# Substitutions in a minibinder against a Pseudomonas DUF4145 protein

The target was a DUF4145 domain-containing protein from Pseudomonas.

Target sequence: MKIDHWHSDYGDVDPELYPPRISRKAPDWLWNLPSDWWSLMREIYGALHANSRRLAVMGSRTVIDLYLTEAVGNGGSFKERLDRLVSSGQLAPDDRSTLNAALEAGNAAAHRGHTPNASDLSAVMDIVEHLLHKFVLKRRADSLQKNIPARNHK

Starting minibinder sequence: MDLEAFRYAAILLAKGYSSLEALLETFEEFADTLSDDEIFEAFLAAFTYYEKHGAEEVLRRYGS

Predicted starting complex, target first:
């Protein structure tokens, strides 16, 4: 009888010893994003399903930049733009610190060897989805308001 | 925005790299010379330009 069970023919890794890939469904409202934003988000979900956490967080960092540029313009630093979101009432103060943490995670992931753990990545995705959903809902509301106050145009 | 990183990223996108592959490659090319924010800014500009104008225009303007 062989004594080396650690070197058995059953070399499969137990899934419970190796954390599962992040399984996250793309929300239905994603279709209402601008097409370039939607395309990037689709790639991010693909990276999550492929367990490419570094890529997913780097992509999320890029999507947050798209959001900030649309919401408050591209003037000023990232932190100054977050401050403008808070002071205008578009972002709760608690969400500011959470969003800043997501961007720091994205910057850290850009360096080789910095891969976020599954819990932090899940938090980043929750933040991104929250921001994008607010953007979609605001555009829907603006569209409804435009149609309602629309008048004869000369 | 760093124009060399912009051109590098735009050409990758035009050559058919996915957005995340192009982002990663751009980081690996410029991480020693640019800050993270500079690379993200250049990539975002390249991504936006590519999405608006398409691969043929990118290659015509930046690929020669």
């Amino acid at each position: 009888m062989k004594i080396d069970h650690w070197h058995s023919d059953y070399g499969d890794v137990d899934p419970e010893l190796y954390p599962p890939r992040i399984s996250r469904k793309a929300p239905d409202w994603l279709w209402n994003l601008p097409s370039d934003w939607w395309s990037l988000m689709r790639e991010i979900y693909g990276a999550l399903h492929a367990n490419s956490r570094r890529l997913a967080v780097m992509g999320s960092r890029t999507v947050i930049d798209l959001y900030l540029t649309e919401a408050v313009g591209n003037g000023g630093s990232f932190k100054e733009r977050l401050d403008r979101l808070v002071s205008s009432g578009q972002l709760a103060p608690d969400d500011r610190s959470t969003l800043n943490a997501a961007l720091e995670a994205g910057n850290a992931a850009a360096h080789r060897g910095h891969t976020p753990n599954a819990s932090d990545l899940s938090a980043v995705m929750d933040i991104v989805e929250h921001l994008l959903h607010k953007f979609v809902l605001k555009r829907r509301a603006d569209s409804l308001q435009k149609n309602i106050p629309a008048r004869n145009h000369k | 925005m760093d124009l060399e990183a912009f051109r590098y990223a735009a050409i990758l996108l035009a050559k058919g790299y996915s957005s995340l592959e192009a982002l990663l490659e751009t980081f690996e090319e410029f991480a020693d010379t640019l800050s993270d924010d500079e690379i993200f800014e250049a990539f975002l500009a390249a991504f936006t330009y590519y999405e608006k104008h398409g691969a043929e225009e990118v290659l015509r303007r930046y690929g020669s």

All structures and outcomes described here were computed, and none was measured experimentally.

## 1. F40N and L44V

In the starting binder, the first incumbent, F40 on helix 3 lay against target M58, R61 and A110, and L44 against target D65 and L66. Together, F40N and L44V were predicted to stabilize the complex, and the mutant became the incumbent. N40 kept only target R61, V44 met target T62 and D65, and binder F47 gained target L66. Smaller side chains may have let the helix settle differently.

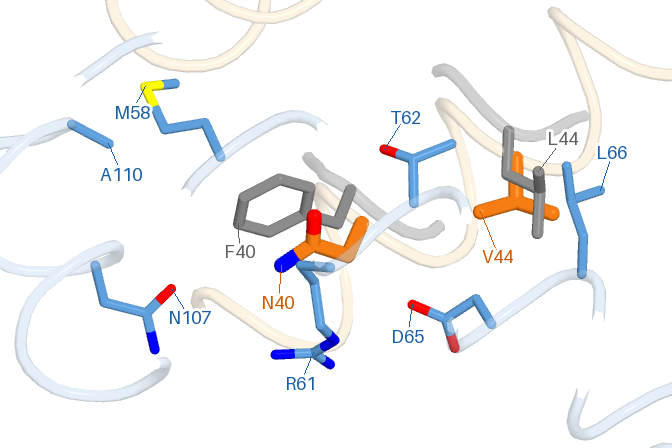
F40N and L44V near target M58, R61, T62 and D65, with old side chains gray, new ones orange and target residues blue. Each close-up shows one of several predicted models, with close polar atoms joined by dashes; the text goes by what most predictions agree on, which may be fewer bonds.

## 2. S19R and F27M

On binder helix 2, S19 hydrogen-bonded to target E43 through both backbone and side chain, while F27 contacted target M58 and A110. The pair S19R and F27M was predicted to be harmless but no improvement, so the incumbent stayed. R19 kept the backbone bond, formed a salt bridge with E43 and touched target S39 and L40. M27 preserved the phenylalanine's contacts. Losses elsewhere, of the bond from binder S18 to E43 and the contact of binder V44 with target T62, may have offset any gain.

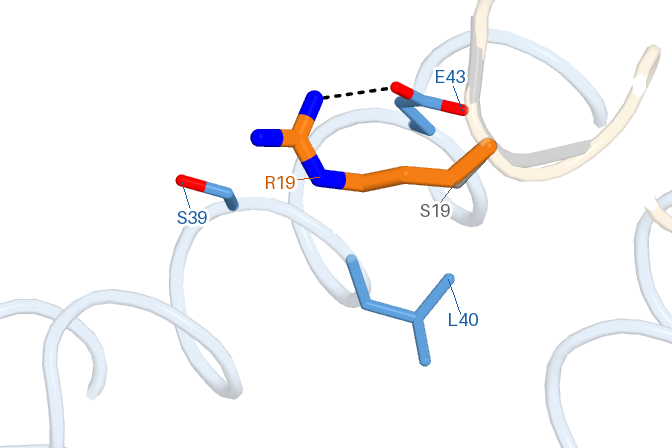
S19R beside target S39, L40 and E43.

## 3. D36W and N40R

Binder D36, on helix 3, hydrogen-bonded to target N107 and H111, and binder N40 rested against target R61. Introducing D36W and N40R was predicted to destabilize the complex severely. The mutant could not be placed reliably on the target. Tryptophan lacks the carboxylate that made those bonds, and an arginine beside R61 could be repelled, but both explanations remained conjecture.

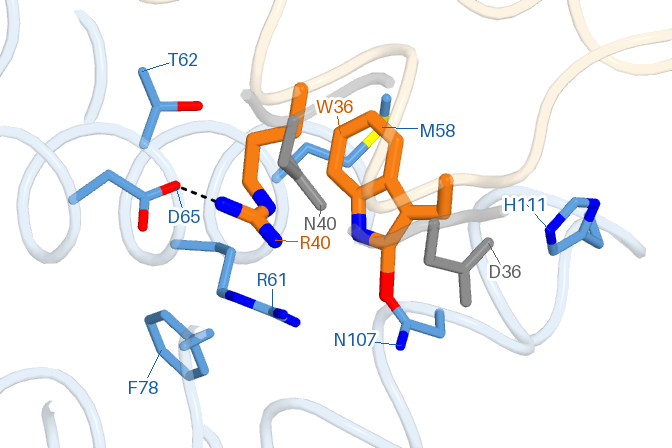
D36W and N40R near target R61, N107 and H111.

## 4. D36E and F43P

D36E lengthened the binder aspartate bonded to target N107 and H111, while F43P replaced a helix 3 ring that touched target T62. Predicted binding was greatly diminished, and no trustworthy binding arrangement emerged. Proline tends to disrupt helices, making it the likelier cause, although the longer acid could also have contributed.

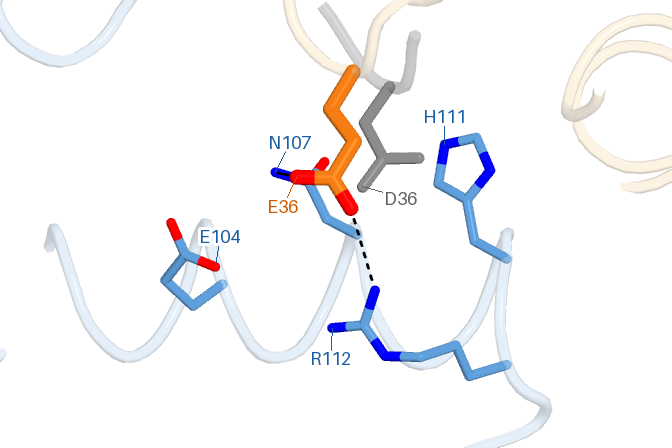
D36E near target N107 and H111.

## 5. F27N and A31T

Binder F27 covered target M58 and A110, whereas A31, in the following loop, only grazed target H111. The mutant carrying F27N and A31T was predicted to diminish binding. T31 pressed against H111 and hydrogen-bonded to it, but N27 lost A110. A short polar side chain probably suited this nonpolar patch less well than phenylalanine or methionine.

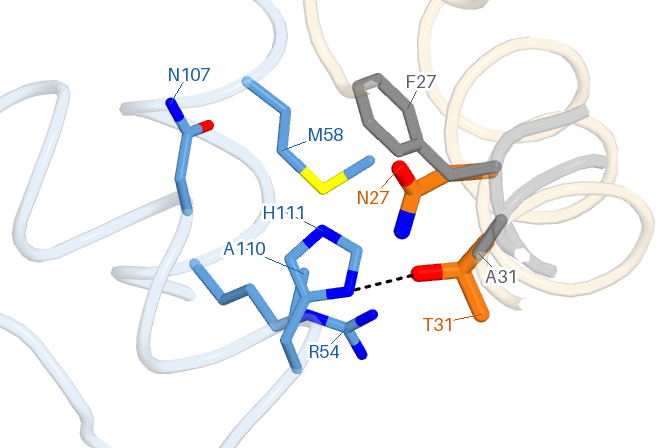
F27N and A31T near target M58, A110 and H111.

## 6. L23N and F27L

Binder L23 and F27, a turn apart on helix 2, both contacted target M58, with F27 also reaching target A110. Combining L23N with F27L was predicted to be very harmful. The mutant's position on the target was uncertain, but a polar residue at 23 and a smaller one at 27 plausibly left M58 poorly covered.

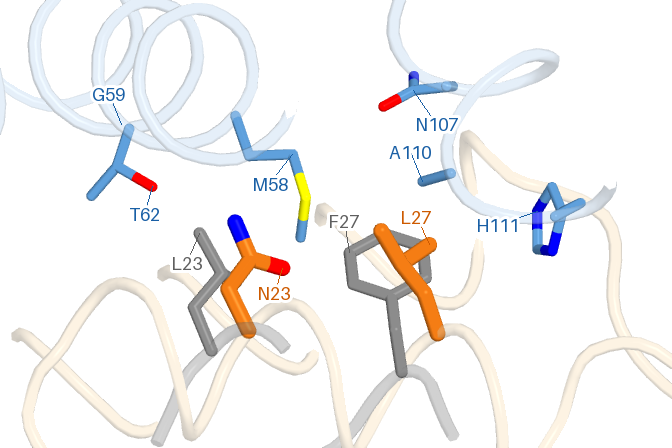
L23N and F27L near target M58 and A110.

## 7. F47Y and E51W

Further along binder helix 3, F47 touched target D36, L40 and L66, and E51 lay against target D36. F47Y with E51W was predicted to boost binding, and this mutant took over as incumbent. Y47 gave up L40 but hydrogen-bonded to the backbone of target D36, while W51 spread across target S35, D36 and S39. The new bond, the broad indole ring and the removal of an acid next to another acid could each have helped.

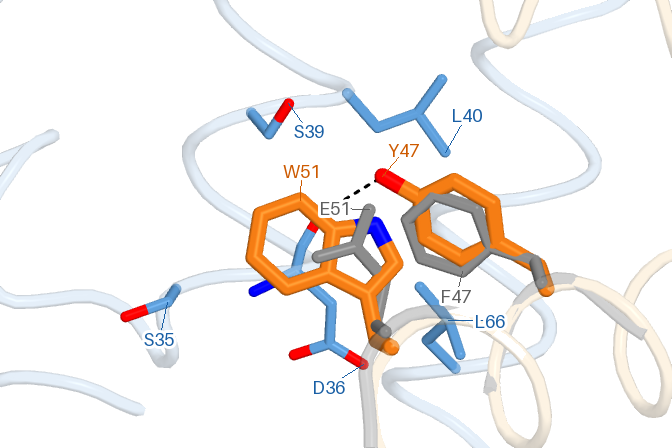
F47Y and E51W near target S35, D36, S39, L40 and L66.

## 8. D37E and Y47R

On helix 3, binder D37 formed a salt bridge with target R61, and binder Y47 bonded to the target D36 backbone and touched target L66. The substitutions D37E and Y47R were jointly predicted to be helpful, and both were carried forward. E37 exchanged the salt bridge for contact with target S77 and a hydrogen bond to the target F78 backbone. R47 kept the backbone bond and traded L66 for target L40. Glutamate's extra reach and a positive charge near target D36 were both plausible benefits.

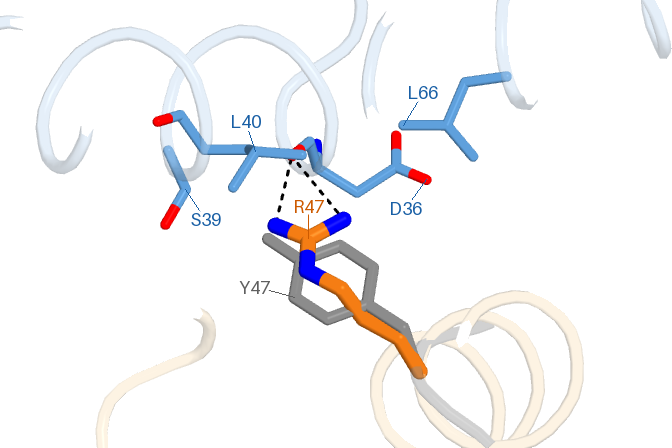
Y47R near target D36, L40 and L66.

## 9. S19I and W51Y

S19I removed the binder hydroxyl that bonded to target E43, and W51Y shrank the ring lying across target S35, D36 and S39. The mutant was predicted to destabilize the complex substantially. I19 touched target S39, L40 and E43, but only its backbone still bonded to E43, and Y51 retained just target D36. Binder S18 also lost its bond to E43, and binder R47 its contact with L40. Unlike serine or arginine, isoleucine offers E43 no polar side chain, which may have compounded the reduced coverage at 51.

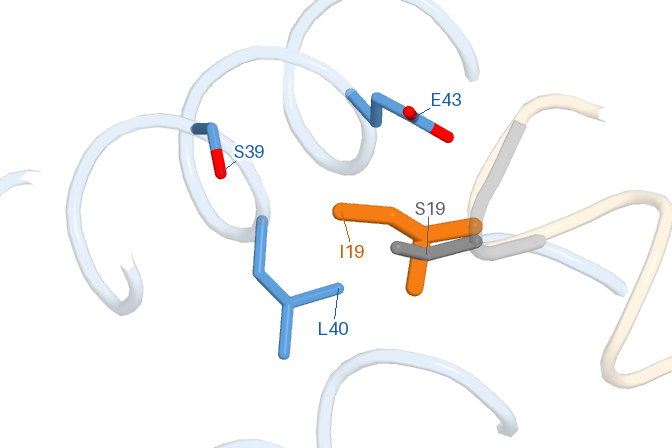
S19I beside target S39, L40 and E43.

## 10. L20G and R47L

Binder L20, early in helix 2, contacted target E43 and L55 and bonded to E43 through its backbone. Binder R47 engaged target D36 and L40. A large drop in binding was predicted for L20G with R47L. G20 kept only the backbone bond, and L47 merely brushed target L40 and T62. Binder W51 gained target L66, but binder S19, F27 and D36 each lost interactions, suggesting that the damage spread across the interface.

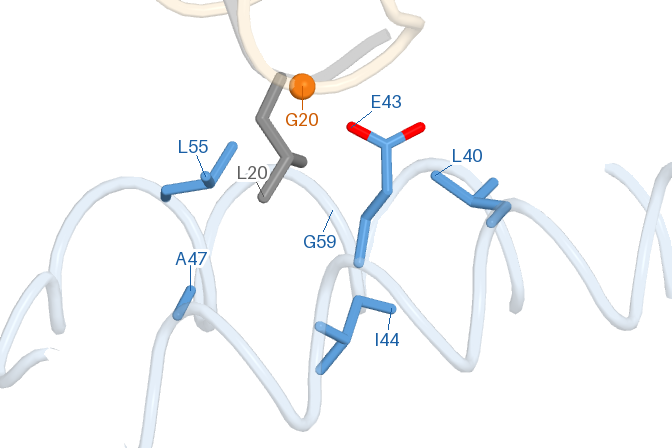
L20G near target E43 and L55.

## 11. L20V and E37Q

L20V shortened the binder side chain lying against target E43 and L55, while E37Q neutralized the acid that touched target S77 and bonded to the target F78 backbone. These changes were predicted to be harmful. V20 kept L55 and its backbone bond but no longer packed against E43, and Q37 retained only S77. Binder N40 gained a bond to target N107, while binder S18 lost target E43 and binder F27 lost target M58. Valine's shorter reach or glutamine's weaker hydrogen-bond acceptance could have been responsible.

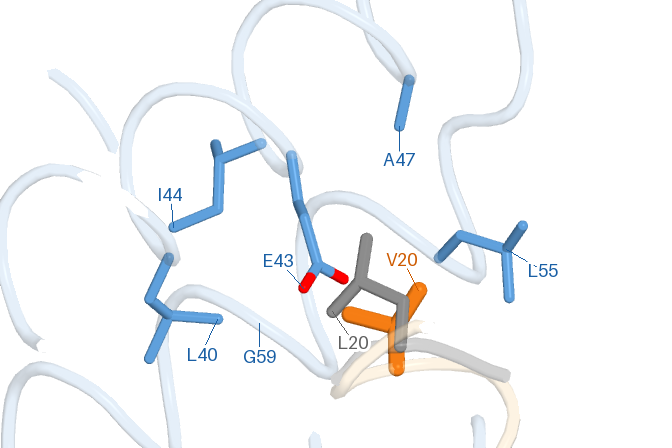
L20V near target E43 and L55.

## 12. D36S and R47H

Binder D36 lay against target N107 and H111, bonding to the latter, and binder R47 bonded to the backbone of target D36. D36S with R47H was predicted to diminish binding sharply. S36 bonded to N107 but lost H111, and H47 touched target D36 without bonding to it. Both side chains were probably too short for the former interactions. New bonds from the binder L34 backbone to H111 and from binder N40 to target T62 evidently did not compensate.

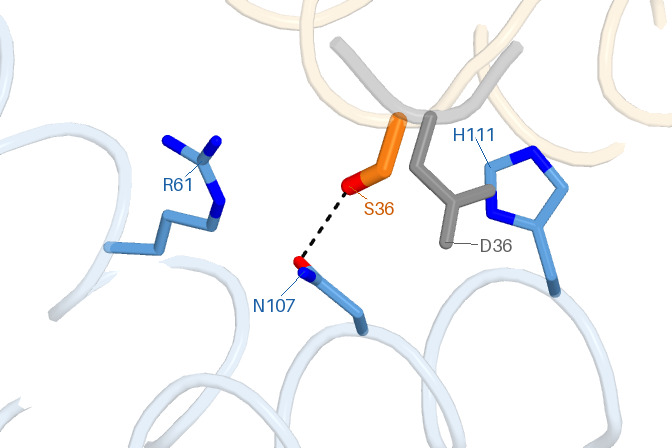
D36S near target R61, N107 and H111.

## 13. N40H and F43M

In the middle of binder helix 3, N40 contacted target R61 and F43 contacted target T62. According to the prediction, N40H and F43M strongly destabilized the complex. H40 kept R61 and added a hydrogen bond to target N107, whereas M43 made no consistent contact with the target. This pointed to the missing ring at 43, without excluding an effect of the histidine.

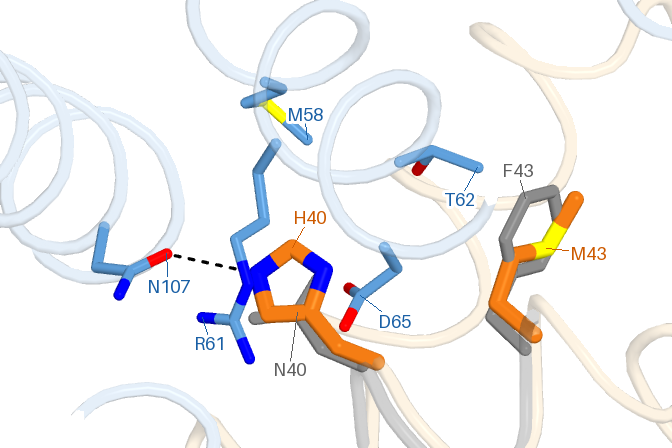
N40H and F43M near target R61, T62 and N107.

## 14. L24I and R47N

Binder L24, on helix 2, sat against target L55 and M58, and binder R47 reached target D36 and L40. The L24I and R47N mutant was predicted to be highly harmful. I24 kept the leucine's partners and binder L20 gained target L40, but N47 scarcely reached target D36. The lost arginine interactions were the visible deficit, although isoleucine's branching may have carried a cost that the contacts did not reveal.

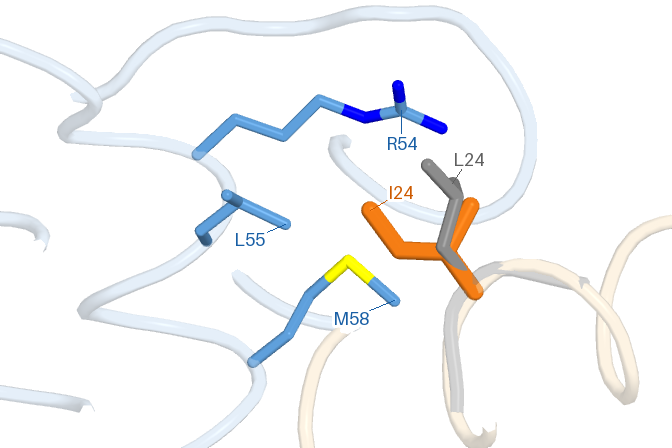
L24I beside target L55 and M58.

## 15. L23A and E37A

L23A and E37A trimmed the binder side chains that met target M58 and target S77 and F78, respectively. They were predicted to destabilize the complex markedly, leaving no dependable model of the bound state. Alanine could presumably supply neither the nonpolar bulk at 23 nor the hydrogen bond at 37.

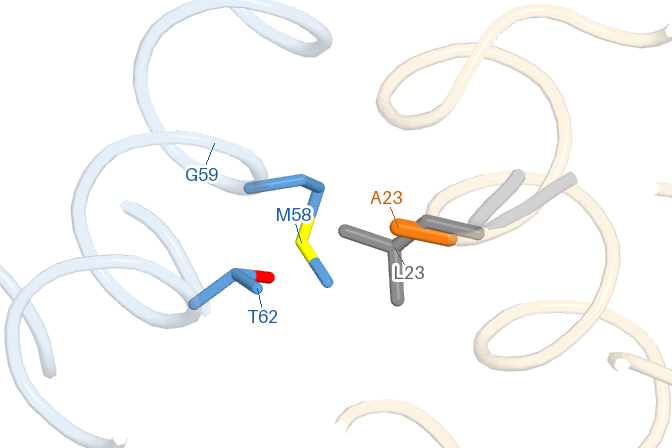
L23A near target M58, G59 and T62.

## 16. D36Y and R47H

D36Y replaced the binder aspartate facing target N107 and H111, and R47H replaced the arginine bonded to the target D36 backbone. The pair was predicted to diminish binding, though less than D36S with R47H. Y36 contacted target M58 and N107 but lost H111, and H47 again lacked the backbone bond. With histidine at 47, tyrosine thus fared better than serine at 36, perhaps by covering M58.

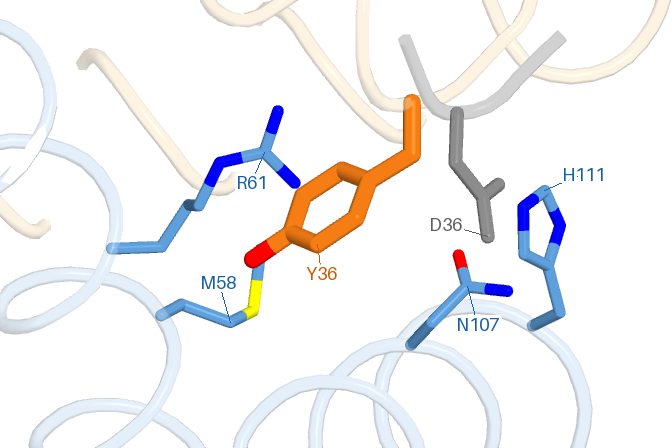
D36Y near target M58, N107 and H111.

## 17. N40W and R47N

Binder N40 touched only target R61, while binder R47 engaged target D36 and L40. Predictions showed N40W with R47N to be harmful, but less so than L24I with R47N. W40 contacted target M58, R61 and T62 and hydrogen-bonded to target N107, while N47 again made little contact. The tryptophan may have partly offset the loss of arginine, so bulk at 40 was not necessarily unfavorable.

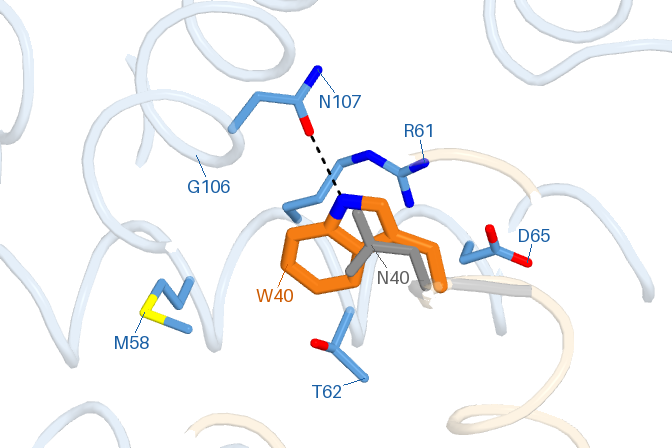
N40W near target M58, R61, T62 and N107.

## The final design and what the predictions favored

The best design was mutant 8, which differed from the start by D37E, F40N, L44V, F47R and E51W. It was predicted to bind far better than the starting binder, and its interface was modelled with confidence.

Final sequence: MDLEAFRYAAILLAKGYSSLEALLETFEEFADTLSDEEINEAFVAARTYYWKHGAEEVLRRYGS

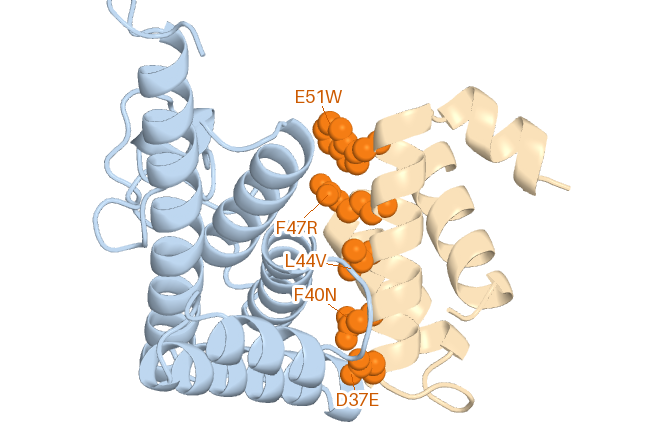
The final complex, with the target pale blue, the binder pale orange and side chains that differ from the start shown as orange spheres.

Because substitutions came in pairs, preferences at single positions were mostly inferred. Around binder helix 2, the predictions favored hydrogen-bond donors facing target E43, supplied by S18, S19 and the L20 backbone. They also favored sizeable nonpolar side chains over target L55, M58 and A110, namely leucines at binder positions 20, 23 and 24 and phenylalanine at 27. Arginine at 19 and methionine at 27 were tolerated together.

On binder helix 3, the predictions favored aspartate at 36 for target N107 and H111, glutamate at 37 for the target F78 backbone, and phenylalanine at 43 against target T62. Asparagine at 40 and valine at 44 suited target R61 and D65 as a pair. The target's S35 to L40 stretch appeared to prefer a long hydrogen-bond donor at binder position 47, such as arginine, and a broad tryptophan ring at 51.

The predictions argued against small or polar residues on the nonpolar face of helix 2, proline within helix 3, loss of the acid at 37, and side chains at 47 unable to bond to the target D36 backbone. New hydrogen bonds elsewhere did not rescue mutants that gave up these interactions.